# Side-chain replacements in a minibinder against a PilT protein domain protein

The target is a PilT protein domain protein from Oceanithermus.

Target sequence: MNSGYLLDTHALLFAAARPNRLSPKAHAAILSGSRVYTSSASAWEIATKHRIGKLPEAGGLLLNYRELMNEMGLLDLPIYTEHALLAGSMVGDHRDPFDRILAAQARLENLTVISADPAFDALGVRRLW

Starting minibinder sequence: RRPRLSDAEDEARFLRMFRVFLRAAGLEEGESLDEAVERFRRILERLLRAFEDDDDDDDERRR

Computed backbone of the complex, before any changes:
């Protein structure tokens, strides 16, 4: 099976809040009928922002997070052990553990990352923006 | 002005998400439905901004 897509956290938030901020290609991919995944890593990132006080109103969103993602038409991508092992083992100086997990998932699940961040190019994944 | 198909799909997604938000959070005291929509939109906007600012701050703090 050829690819689906995996949103990075920014692309997920653009799709939810400001879909006009997605590049035309990213927006078209999300609307294409292809499988579009959101990672547990993005949930972890968002919950972290809430915990450290950057997003105090988000508690209800977090409690209903999976239903919100389902209503956006996004498929859930859990972090499996092989994702975590590859993320921790990848060569390179990229320090963001969330990006490393997303890249590992994209490689192992044969997905294209939807992201405006060119740092993903150095992590050995296909990137669409 | 005619809406494009993509605008309608984006709006439909937003409204489905809003229904989940409303069921979970409800209306605040004296809040209209239109005001709740704008409150939800502001929450999503703040979330987006928090990620934009924090990514830059993380890189800066390493120096």
């Amino acid at each position: 099976m050829n690819s689906g897509y995996l949103l990075d956290t920014h692309a997920l938030l653009f799709a939810a809040a400001r879909p006009n901020r997605l590049s035309p290609k990213a927006h078209a991919a999300i609307l294409s009928g292809s499988r579009v995944y959101t990672s547990s890593a993005s949930a972890w990132e968002i919950a972290t922002k809430h915990r450290i006080g950057k997003l105090p109103e988000a508690g209800g969103l977090l409690l209903n997070y999976r239903e919100l993602m389902n209503e956006m038409g996004l498929l859930d991508l859990p972090i499996y052990t092989e994702h975590a092992l590859l993320a921790g083992s990848m060569v390179g100086d990229h320090r963001d553990p969330f990006d490393r997990i997303l890249a590992a998932q994209a490689r192992l699940e044969n997905l294209t990352v939807i992201s405006a961040d060119p740092a993903f190019d150095a992590l050995g994944v296909r990137r669409l923006w | 002005r005619r809406p494009r198909l993509s605008d309608a799909e984006d709006e439909a997604r937003f409204l489905r998400m809003f229904r989940v938000f409303l069921r979970a959070a409800g209306l605040e005291e004296g809040e209209s439905l239109d005001e709740a929509v704008e409150r939800f939109r502001r929450i999503l906007e703040r979330l987006l901004r928090a990620f934009e600012d924090d990514d830059d701050d993380d890189d800066e703090r390493r120096r």

All structures and binding effects described here are computed, and none has been measured.

## 1. Position 24

The first step changes alanine 24 to serine in the binder's first helix, and predicted affinity rises. Ala24 only grazes the target's Asn64, whereas the serine hydroxyl forms a hydrogen bond with it, adding a polar contact for little extra bulk. In the second helix, the binder's Asp54 also gains a salt bridge to the target's Lys54. This variant becomes the template, the best design so far, on which further replacements are made.

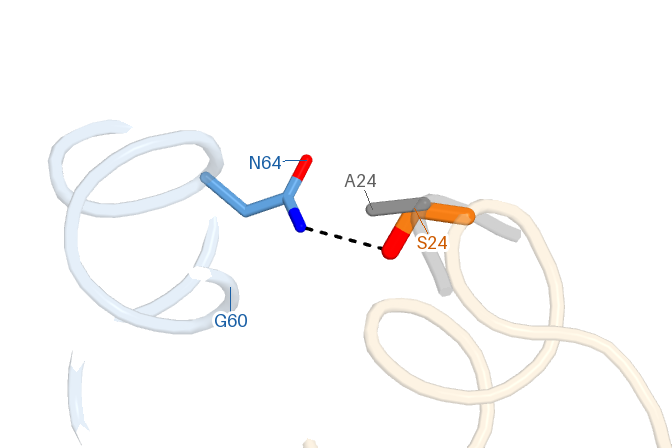
Alanine 24 to serine near Gly60 and Asn64, with the old side chain in gray, the new one in orange and the target's residues in blue. Dashes in these pictures mark polar contacts in a single prediction; the description keeps to bonds found in a majority of the models.

## 2. Position 50

Changing alanine 50 to proline is predicted to be severely damaging. Ala50, in the second helix, lightly touches the target's loop residues Lys54 and Leu55, but the proline variant cannot be placed reliably on the target. Proline lacks a backbone amide hydrogen and probably distorts the helix just before the binder's Phe51, an extensively engaged residue. Alanine stays.

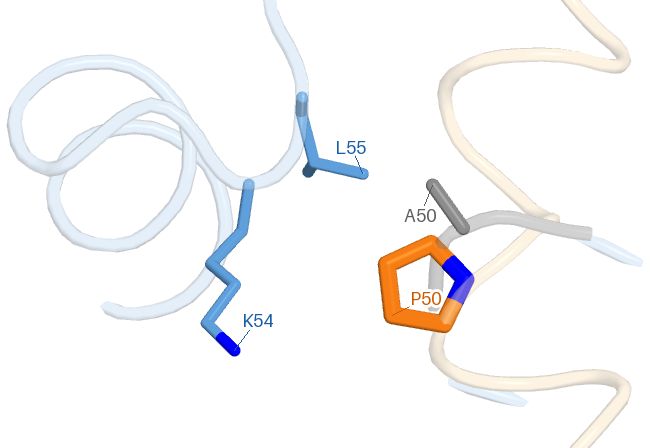
Alanine 50 to proline near the target's Lys54 and Leu55, with the variant superimposed on the earlier design's pose.

## 3. Position 47

With leucine 47 changed to phenylalanine, predicted binding is much weaker. Leu47, in the second helix, rests against the target's Leu13 and Leu55. The ring keeps these partners and reaches the target's Ala58 and Leu61 as well, but the binder's Asp54 loses its salt bridge to the target's Lys54. A plausible reading is that the ring is too bulky for this hydrophobic site, despite touching more of it. The replacement is discarded.

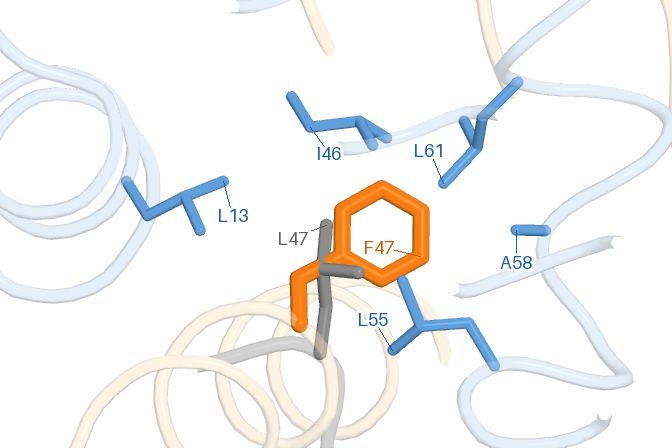
Leucine 47 to phenylalanine among the target's Leu13, Ile46, Leu55, Ala58 and Leu61.

## 4. Position 47

Replacing in the other direction of size, leucine 47 to valine, is predicted to be advantageous. Valine keeps the contact with the target's Leu13 and exchanges Leu55 for Glu57 and Ala58. Further along the helix, the binder's Glu52 gains a hydrogen bond to the target's His10. Together with the phenylalanine result, this suggests that a compact side chain lets the helix seat better. Val47 enters the template.

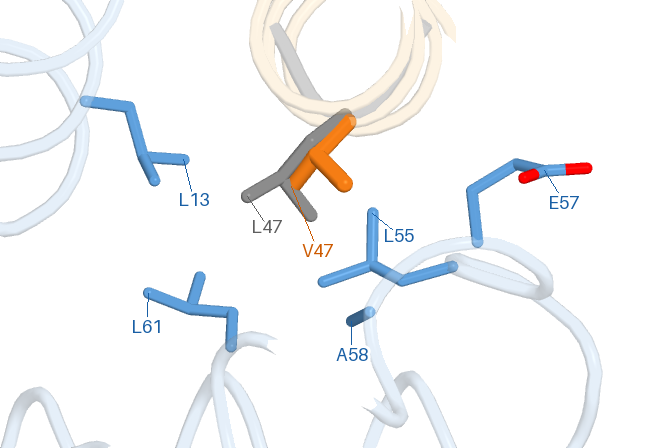
Leucine 47 to valine beside the target's Leu13, Leu55, Glu57, Ala58 and Leu61.

## 5. Positions 21, 37 and 45

This step combines phenylalanine 21 to tryptophan, valine 37 to isoleucine and glutamate 45 to leucine, and predicted affinity rises. Phe21, in the first helix, has no lasting target contact, while the larger tryptophan reaches the target's Gly60, where the absence of a side chain leaves room for a ring. In the second helix, Leu45 gives up the glutamate's salt bridge to the target's Arg18 but lies against both Arg18 and Ala17. Position 37 remains off the interface, and the binder's Val20 gains contact with the target's Glu71.

Added nonpolar contact may explain the gain, though no replacement can be credited alone. All three join the template.

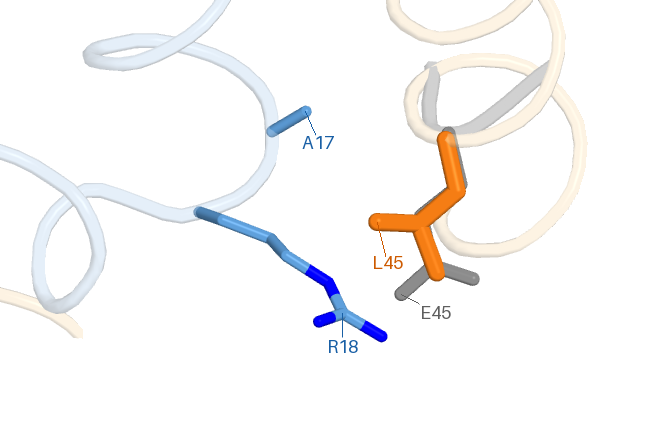
Glutamate 45 to leucine beside the target's Ala17 and Arg18.

## 6. Positions 9, 16 and 45

Predicted affinity falls sharply when glutamate 9 to aspartate, arginine 16 to phenylalanine and leucine 45 to histidine are made together. In the first helix, Arg16 forms a salt bridge with the target's Glu71 and a hydrogen bond to its backbone. Phenylalanine still touches Glu71 but can supply neither interaction. The binder's Arg13 also loses its hydrogen bond to the backbone of the target's Met72, and Val20 parts from Glu71.

The shorter Asp9 gives up a faint contact with the target's Leu31, while His45 keeps the leucine's partners and adds a hydrogen bond to the backbone of Ala17. Removing Arg16 is the likeliest cause, although it is not isolated. The template is unchanged.

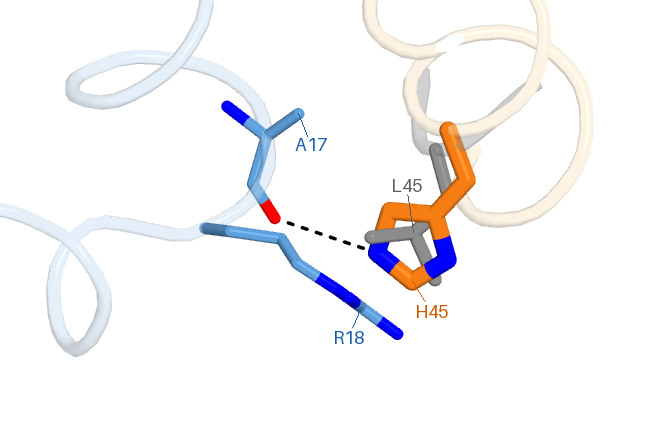
Leucine 45 to histidine beside the target's Ala17 and Arg18.

## 7. Position 43

Isoleucine 43 to phenylalanine is predicted to be tolerated, with essentially no change in binding. Ile43, in the second helix, only skims the target's Glu57, whereas the ring lies against Gly60 and Leu61. The binder's Leu44 gains the target's Ala16, but Trp21 loses Gly60, Leu45 loses Ala17 and Asp10 loses its close packing with His27. The ring appears to redistribute contact more than add to it, and the template keeps isoleucine.

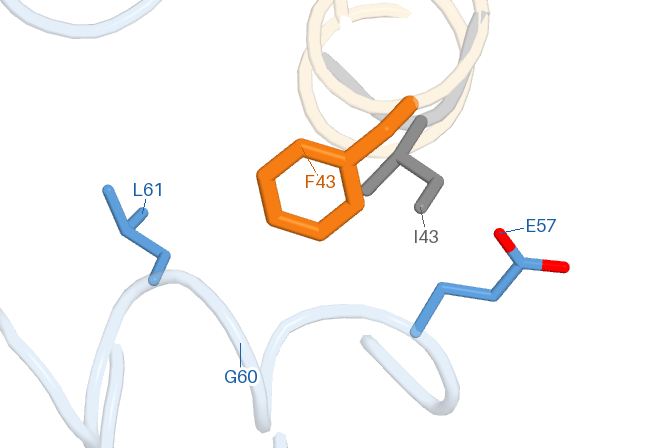
Isoleucine 43 to phenylalanine near the target's Glu57, Gly60 and Leu61.

## 8. Position 46

Predicted binding is weaker after changing arginine 46 to glutamate. From the second helix, Arg46 forms a salt bridge with the target's loop residue Glu57. Glutamate instead places a negative charge beside that carboxylate, probably turning attraction into repulsion. The binder's Val47 also loses Glu57, and Arg13 loses its backbone hydrogen bond to the target's Met72. New contacts from the binder's Phe40 and Ile43 to the target's Leu61 do not compensate, so arginine is retained.

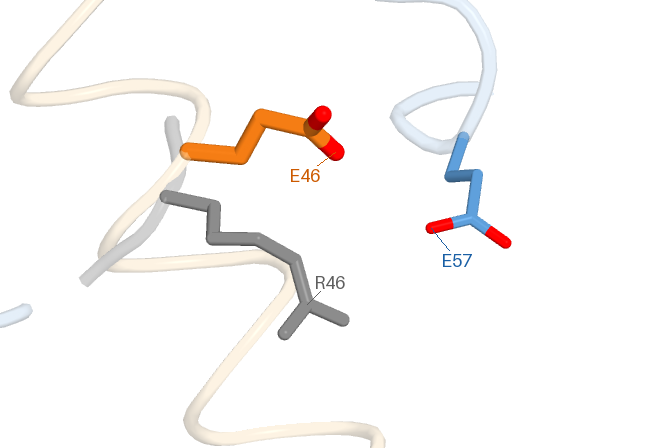
Arginine 46 to glutamate next to the target's Glu57.

## 9. Positions 20, 23 and 44

The combination of valine 20 to leucine, arginine 23 to tyrosine and leucine 44 to phenylalanine is predicted to be highly damaging. No dependable bound arrangement emerges, so only the old contacts can be read. In the template, Val20 nestles among the target's Asn64, Glu67, Leu68 and Glu71, Arg23 pairs with Glu67, and Leu44 meets Ala17. Tyrosine cannot preserve the salt bridge, and the larger residues at 20 and 44 may crowd the interface. These effects cannot be separated, and none of the replacements is kept.

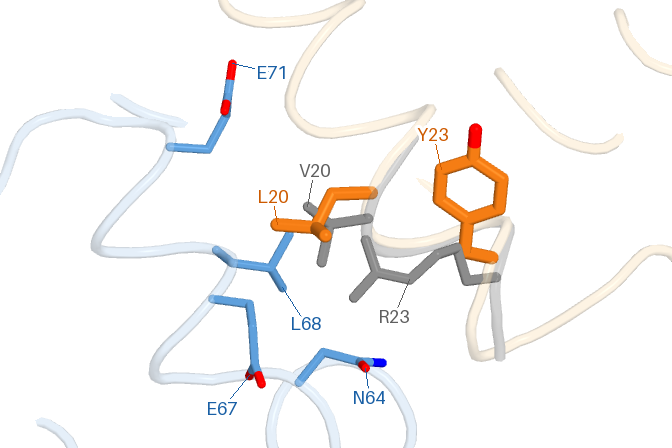
Valine 20 to leucine and arginine 23 to tyrosine facing the target's Asn64, Glu67, Leu68 and Glu71.

## 10. Positions 10, 46 and 62

Here aspartate 10 to leucine accompanies arginine 46 to asparagine and arginine 62 to glutamine, and predicted affinity falls. Leu10, in the first helix, keeps the target's Pro19 and His27 and reaches Leu31, but cannot make the aspartate's hydrogen bond to His27, which the binder's Asp7 now supplies. Asn46 forms a hydrogen bond with the target's Glu57 in place of the salt bridge. Gln62 drops a fleeting contact with the target's Arg95, and the binder's Arg16 loses its hydrogen bond to the backbone of Glu71.

Losing the positive charge at 46 would fit step 8, but the other replacements may contribute. The template stands.

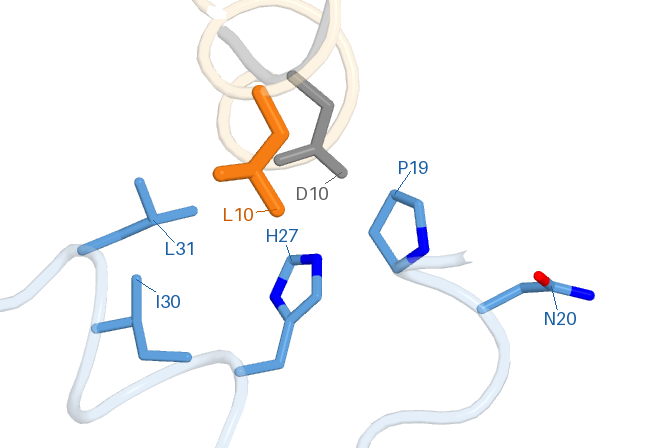
Aspartate 10 to leucine near the target's Pro19, Asn20, His27, Ile30 and Leu31.

## 11. Position 50

Alanine 50 to valine is predicted to be damaging. Valine presses against the target's Leu55, which alanine only brushes. However, the binder's Phe51 loses Leu55 and Val47 loses Glu57 and Ala58, while Phe40 and Ile43 gain Leu61. The branched side chain seems to shift the second helix at its neighbours' expense. Like proline, valine also favors a helix less than alanine does. Ala50 remains.

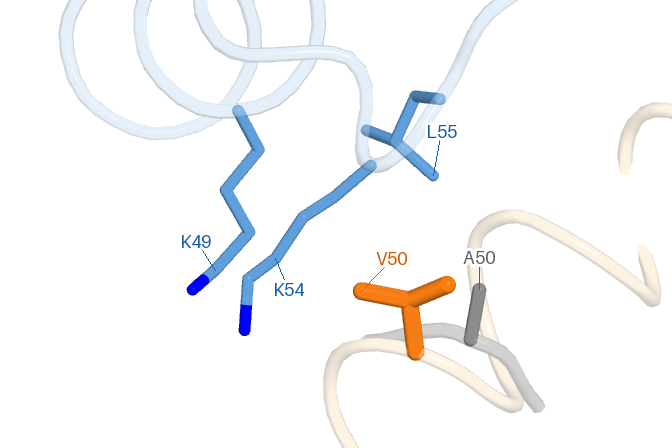
Alanine 50 to valine near the target's Lys49, Lys54 and Leu55.

## 12. Position 60

Changing glutamate 60 to arginine leaves predicted affinity about level. Neither side chain makes a persistent target contact from this position near the binder's C terminus, which probably explains why the charge reversal matters so little. The binder's Val20 loses contact with the target's Glu71 without evident cost. The replacement is not adopted.

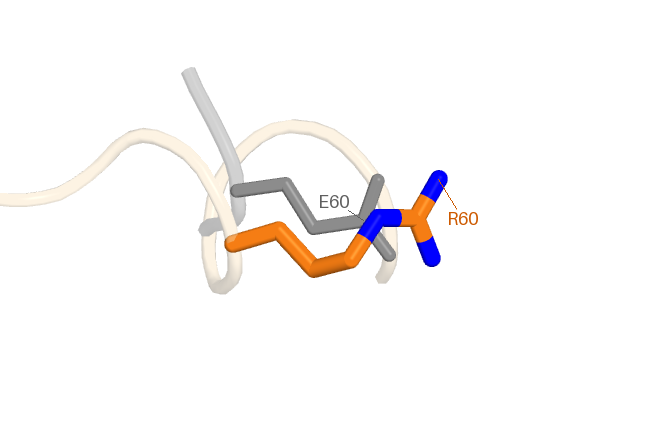
Glutamate 60 to arginine, with no target residue close enough to be drawn.

## 13. Position 62

Arginine 62 to glutamate is predicted to be neutral. Both side chains only graze the target's loop residue Arg95. Glutamate offers a complementary charge, but no salt bridge forms, perhaps because the end of the helix is too mobile. The binder's Val20 again parts from the target's Glu71, and the template keeps Arg62.

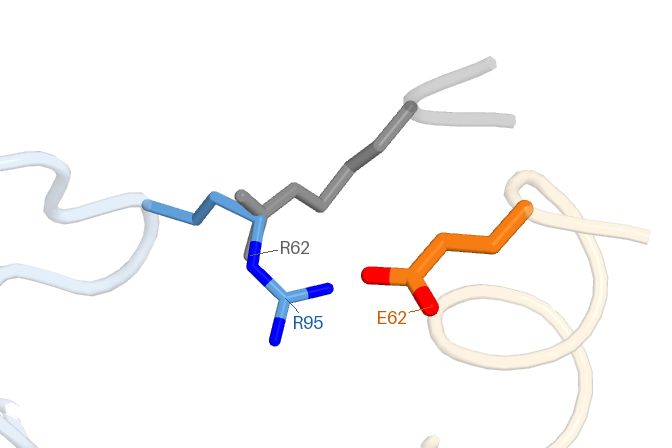
Arginine 62 to glutamate near the target's Arg95, with the old binder superimposed on the new pose.

## 14. Position 54

With aspartate 54 changed to glutamate, predicted binding is much the same. The binder's Asp54 forms salt bridges with the target's Lys49 and Lys54. The longer glutamate touches both but pairs only with Lys54, and the binder's Arg13 loses its hydrogen bond to the target's Met72. Keeping a negative charge near these lysines may be sufficient. Aspartate stays in the template.

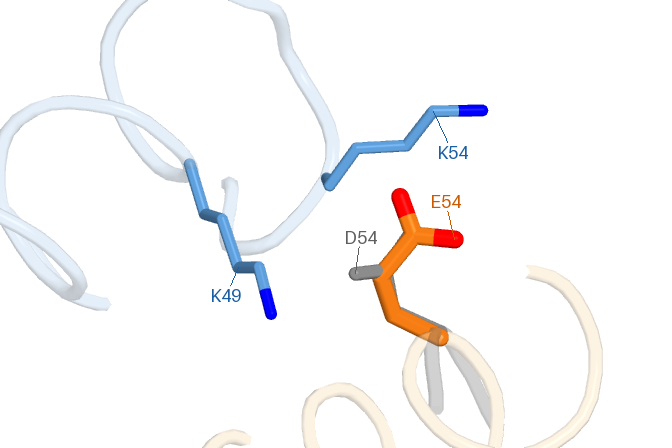
Aspartate 54 to glutamate beside the target's Lys49 and Lys54.

## 15. Positions 6, 22 and 34

Serine 6 to aspartate, leucine 22 to isoleucine and aspartate 34 to glutamate are together predicted to be tolerated, without a net gain. Ser6, early in the first helix, brushes the target's His27 and Leu31, and aspartate settles against Leu31. The conservative replacements at 22 and 34 lie off the interface. The binder's Arg13 and Arg16 lose their hydrogen bonds to the target's backbone, suggesting that these bonds are not essential. The set is not carried forward.

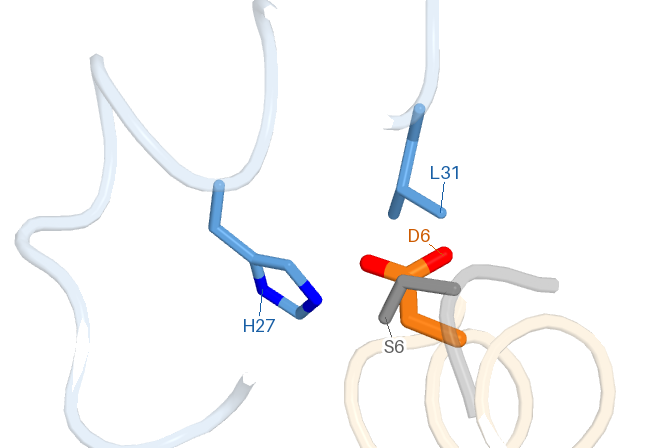
Serine 6 to aspartate near the target's His27 and Leu31.

## 16. Positions 13, 20 and 47

When arginine 13 to leucine is combined with valine 20 to asparagine and valine 47 to isoleucine, predicted affinity falls steeply. The variant has no trustworthy position on the target. Leu13 cannot reproduce the arginine's hydrogen bond to the target's Met72, Asn20 brings a polar amide to a site against the target's Leu68, and Ile47 adds bulk beside the target's Leu13 and Ala58. Any of these could contribute, and the template is unchanged.

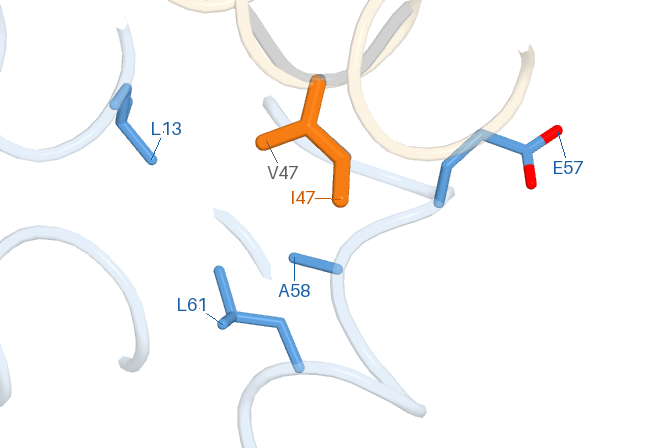
Valine 47 to isoleucine among the target's Leu13, Glu57, Ala58 and Leu61.

## 17. Position 47

Predicted binding is far weaker with valine 47 changed to proline. Val47 sits against the target's Leu13, Glu57 and Ala58, whereas the proline variant yields no credible complex. Although similar to valine in size, proline interrupts backbone hydrogen bonding and probably bends the helix within the binding face. Valine is retained.

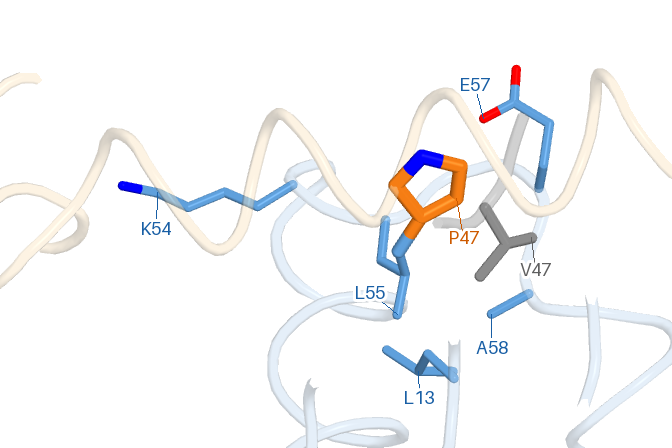
Valine 47 to proline near the target's Leu13, Lys54, Leu55, Glu57 and Ala58.

## The resulting design and what the target favors

The best design is the template from step 5, which carries Trp21, Ser24, Ile37, Leu45 and Val47. Its predicted binding is far stronger than that of the starting design, and its interface is modelled with confidence.

Final sequence: RRPRLSDAEDEARFLRMFRVWLRSAGLEEGESLDEAIERFRRILLRVLRAFEDDDDDDDERRR

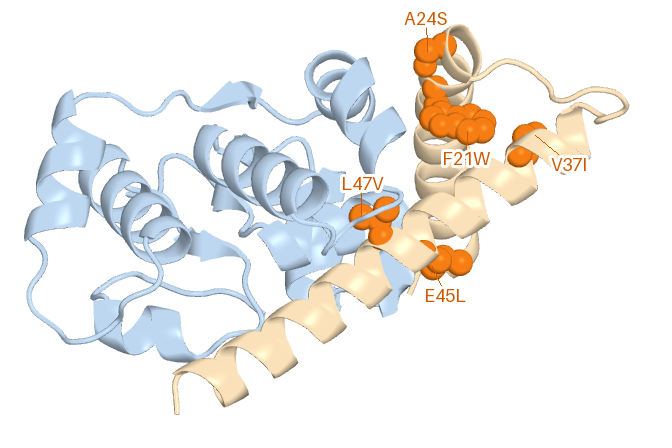
The whole final complex, with the target in pale blue, the binder in pale orange and the side chains that differ from the start as orange spheres.

The predictions favor a closely fitted nonpolar core on two helices. In the first, the binder's Met17 and Val20 cover the target's Leu68, and Trp21 reaches Gly60. In the second, Leu44, Leu45, Val47, Leu48 and Phe51 cover the target surface around Leu13 and Ala17. Position 47 does best with compact valine and position 50 with alanine. Positions 17, 48 and 51 are never varied, so their importance is inferred from contacts alone.

Around this core, the predictions favor polar groups matched to the target. The binder's Arg46 answers Glu57, the best-supported charge pairing, while Arg16 and Arg23 answer Glu71 and Glu67. An acidic residue at 54 faces the target's Lys49 and Lys54. A small hydroxyl at 24 suits the target's Asn64, and the binder's Asp10, Arg13 and Glu52 supply hydrogen bonds to His27, the Met72 backbone and His10, respectively.

The predictions disfavor proline at 47 or 50, phenylalanine at 47, valine at 50 and a negative charge at 46. Combinations that remove an interface arginine also fare poorly, while charge reversals at 60 and 62 gain nothing. Additional contact appears useful only when neighbouring residues can keep their fit.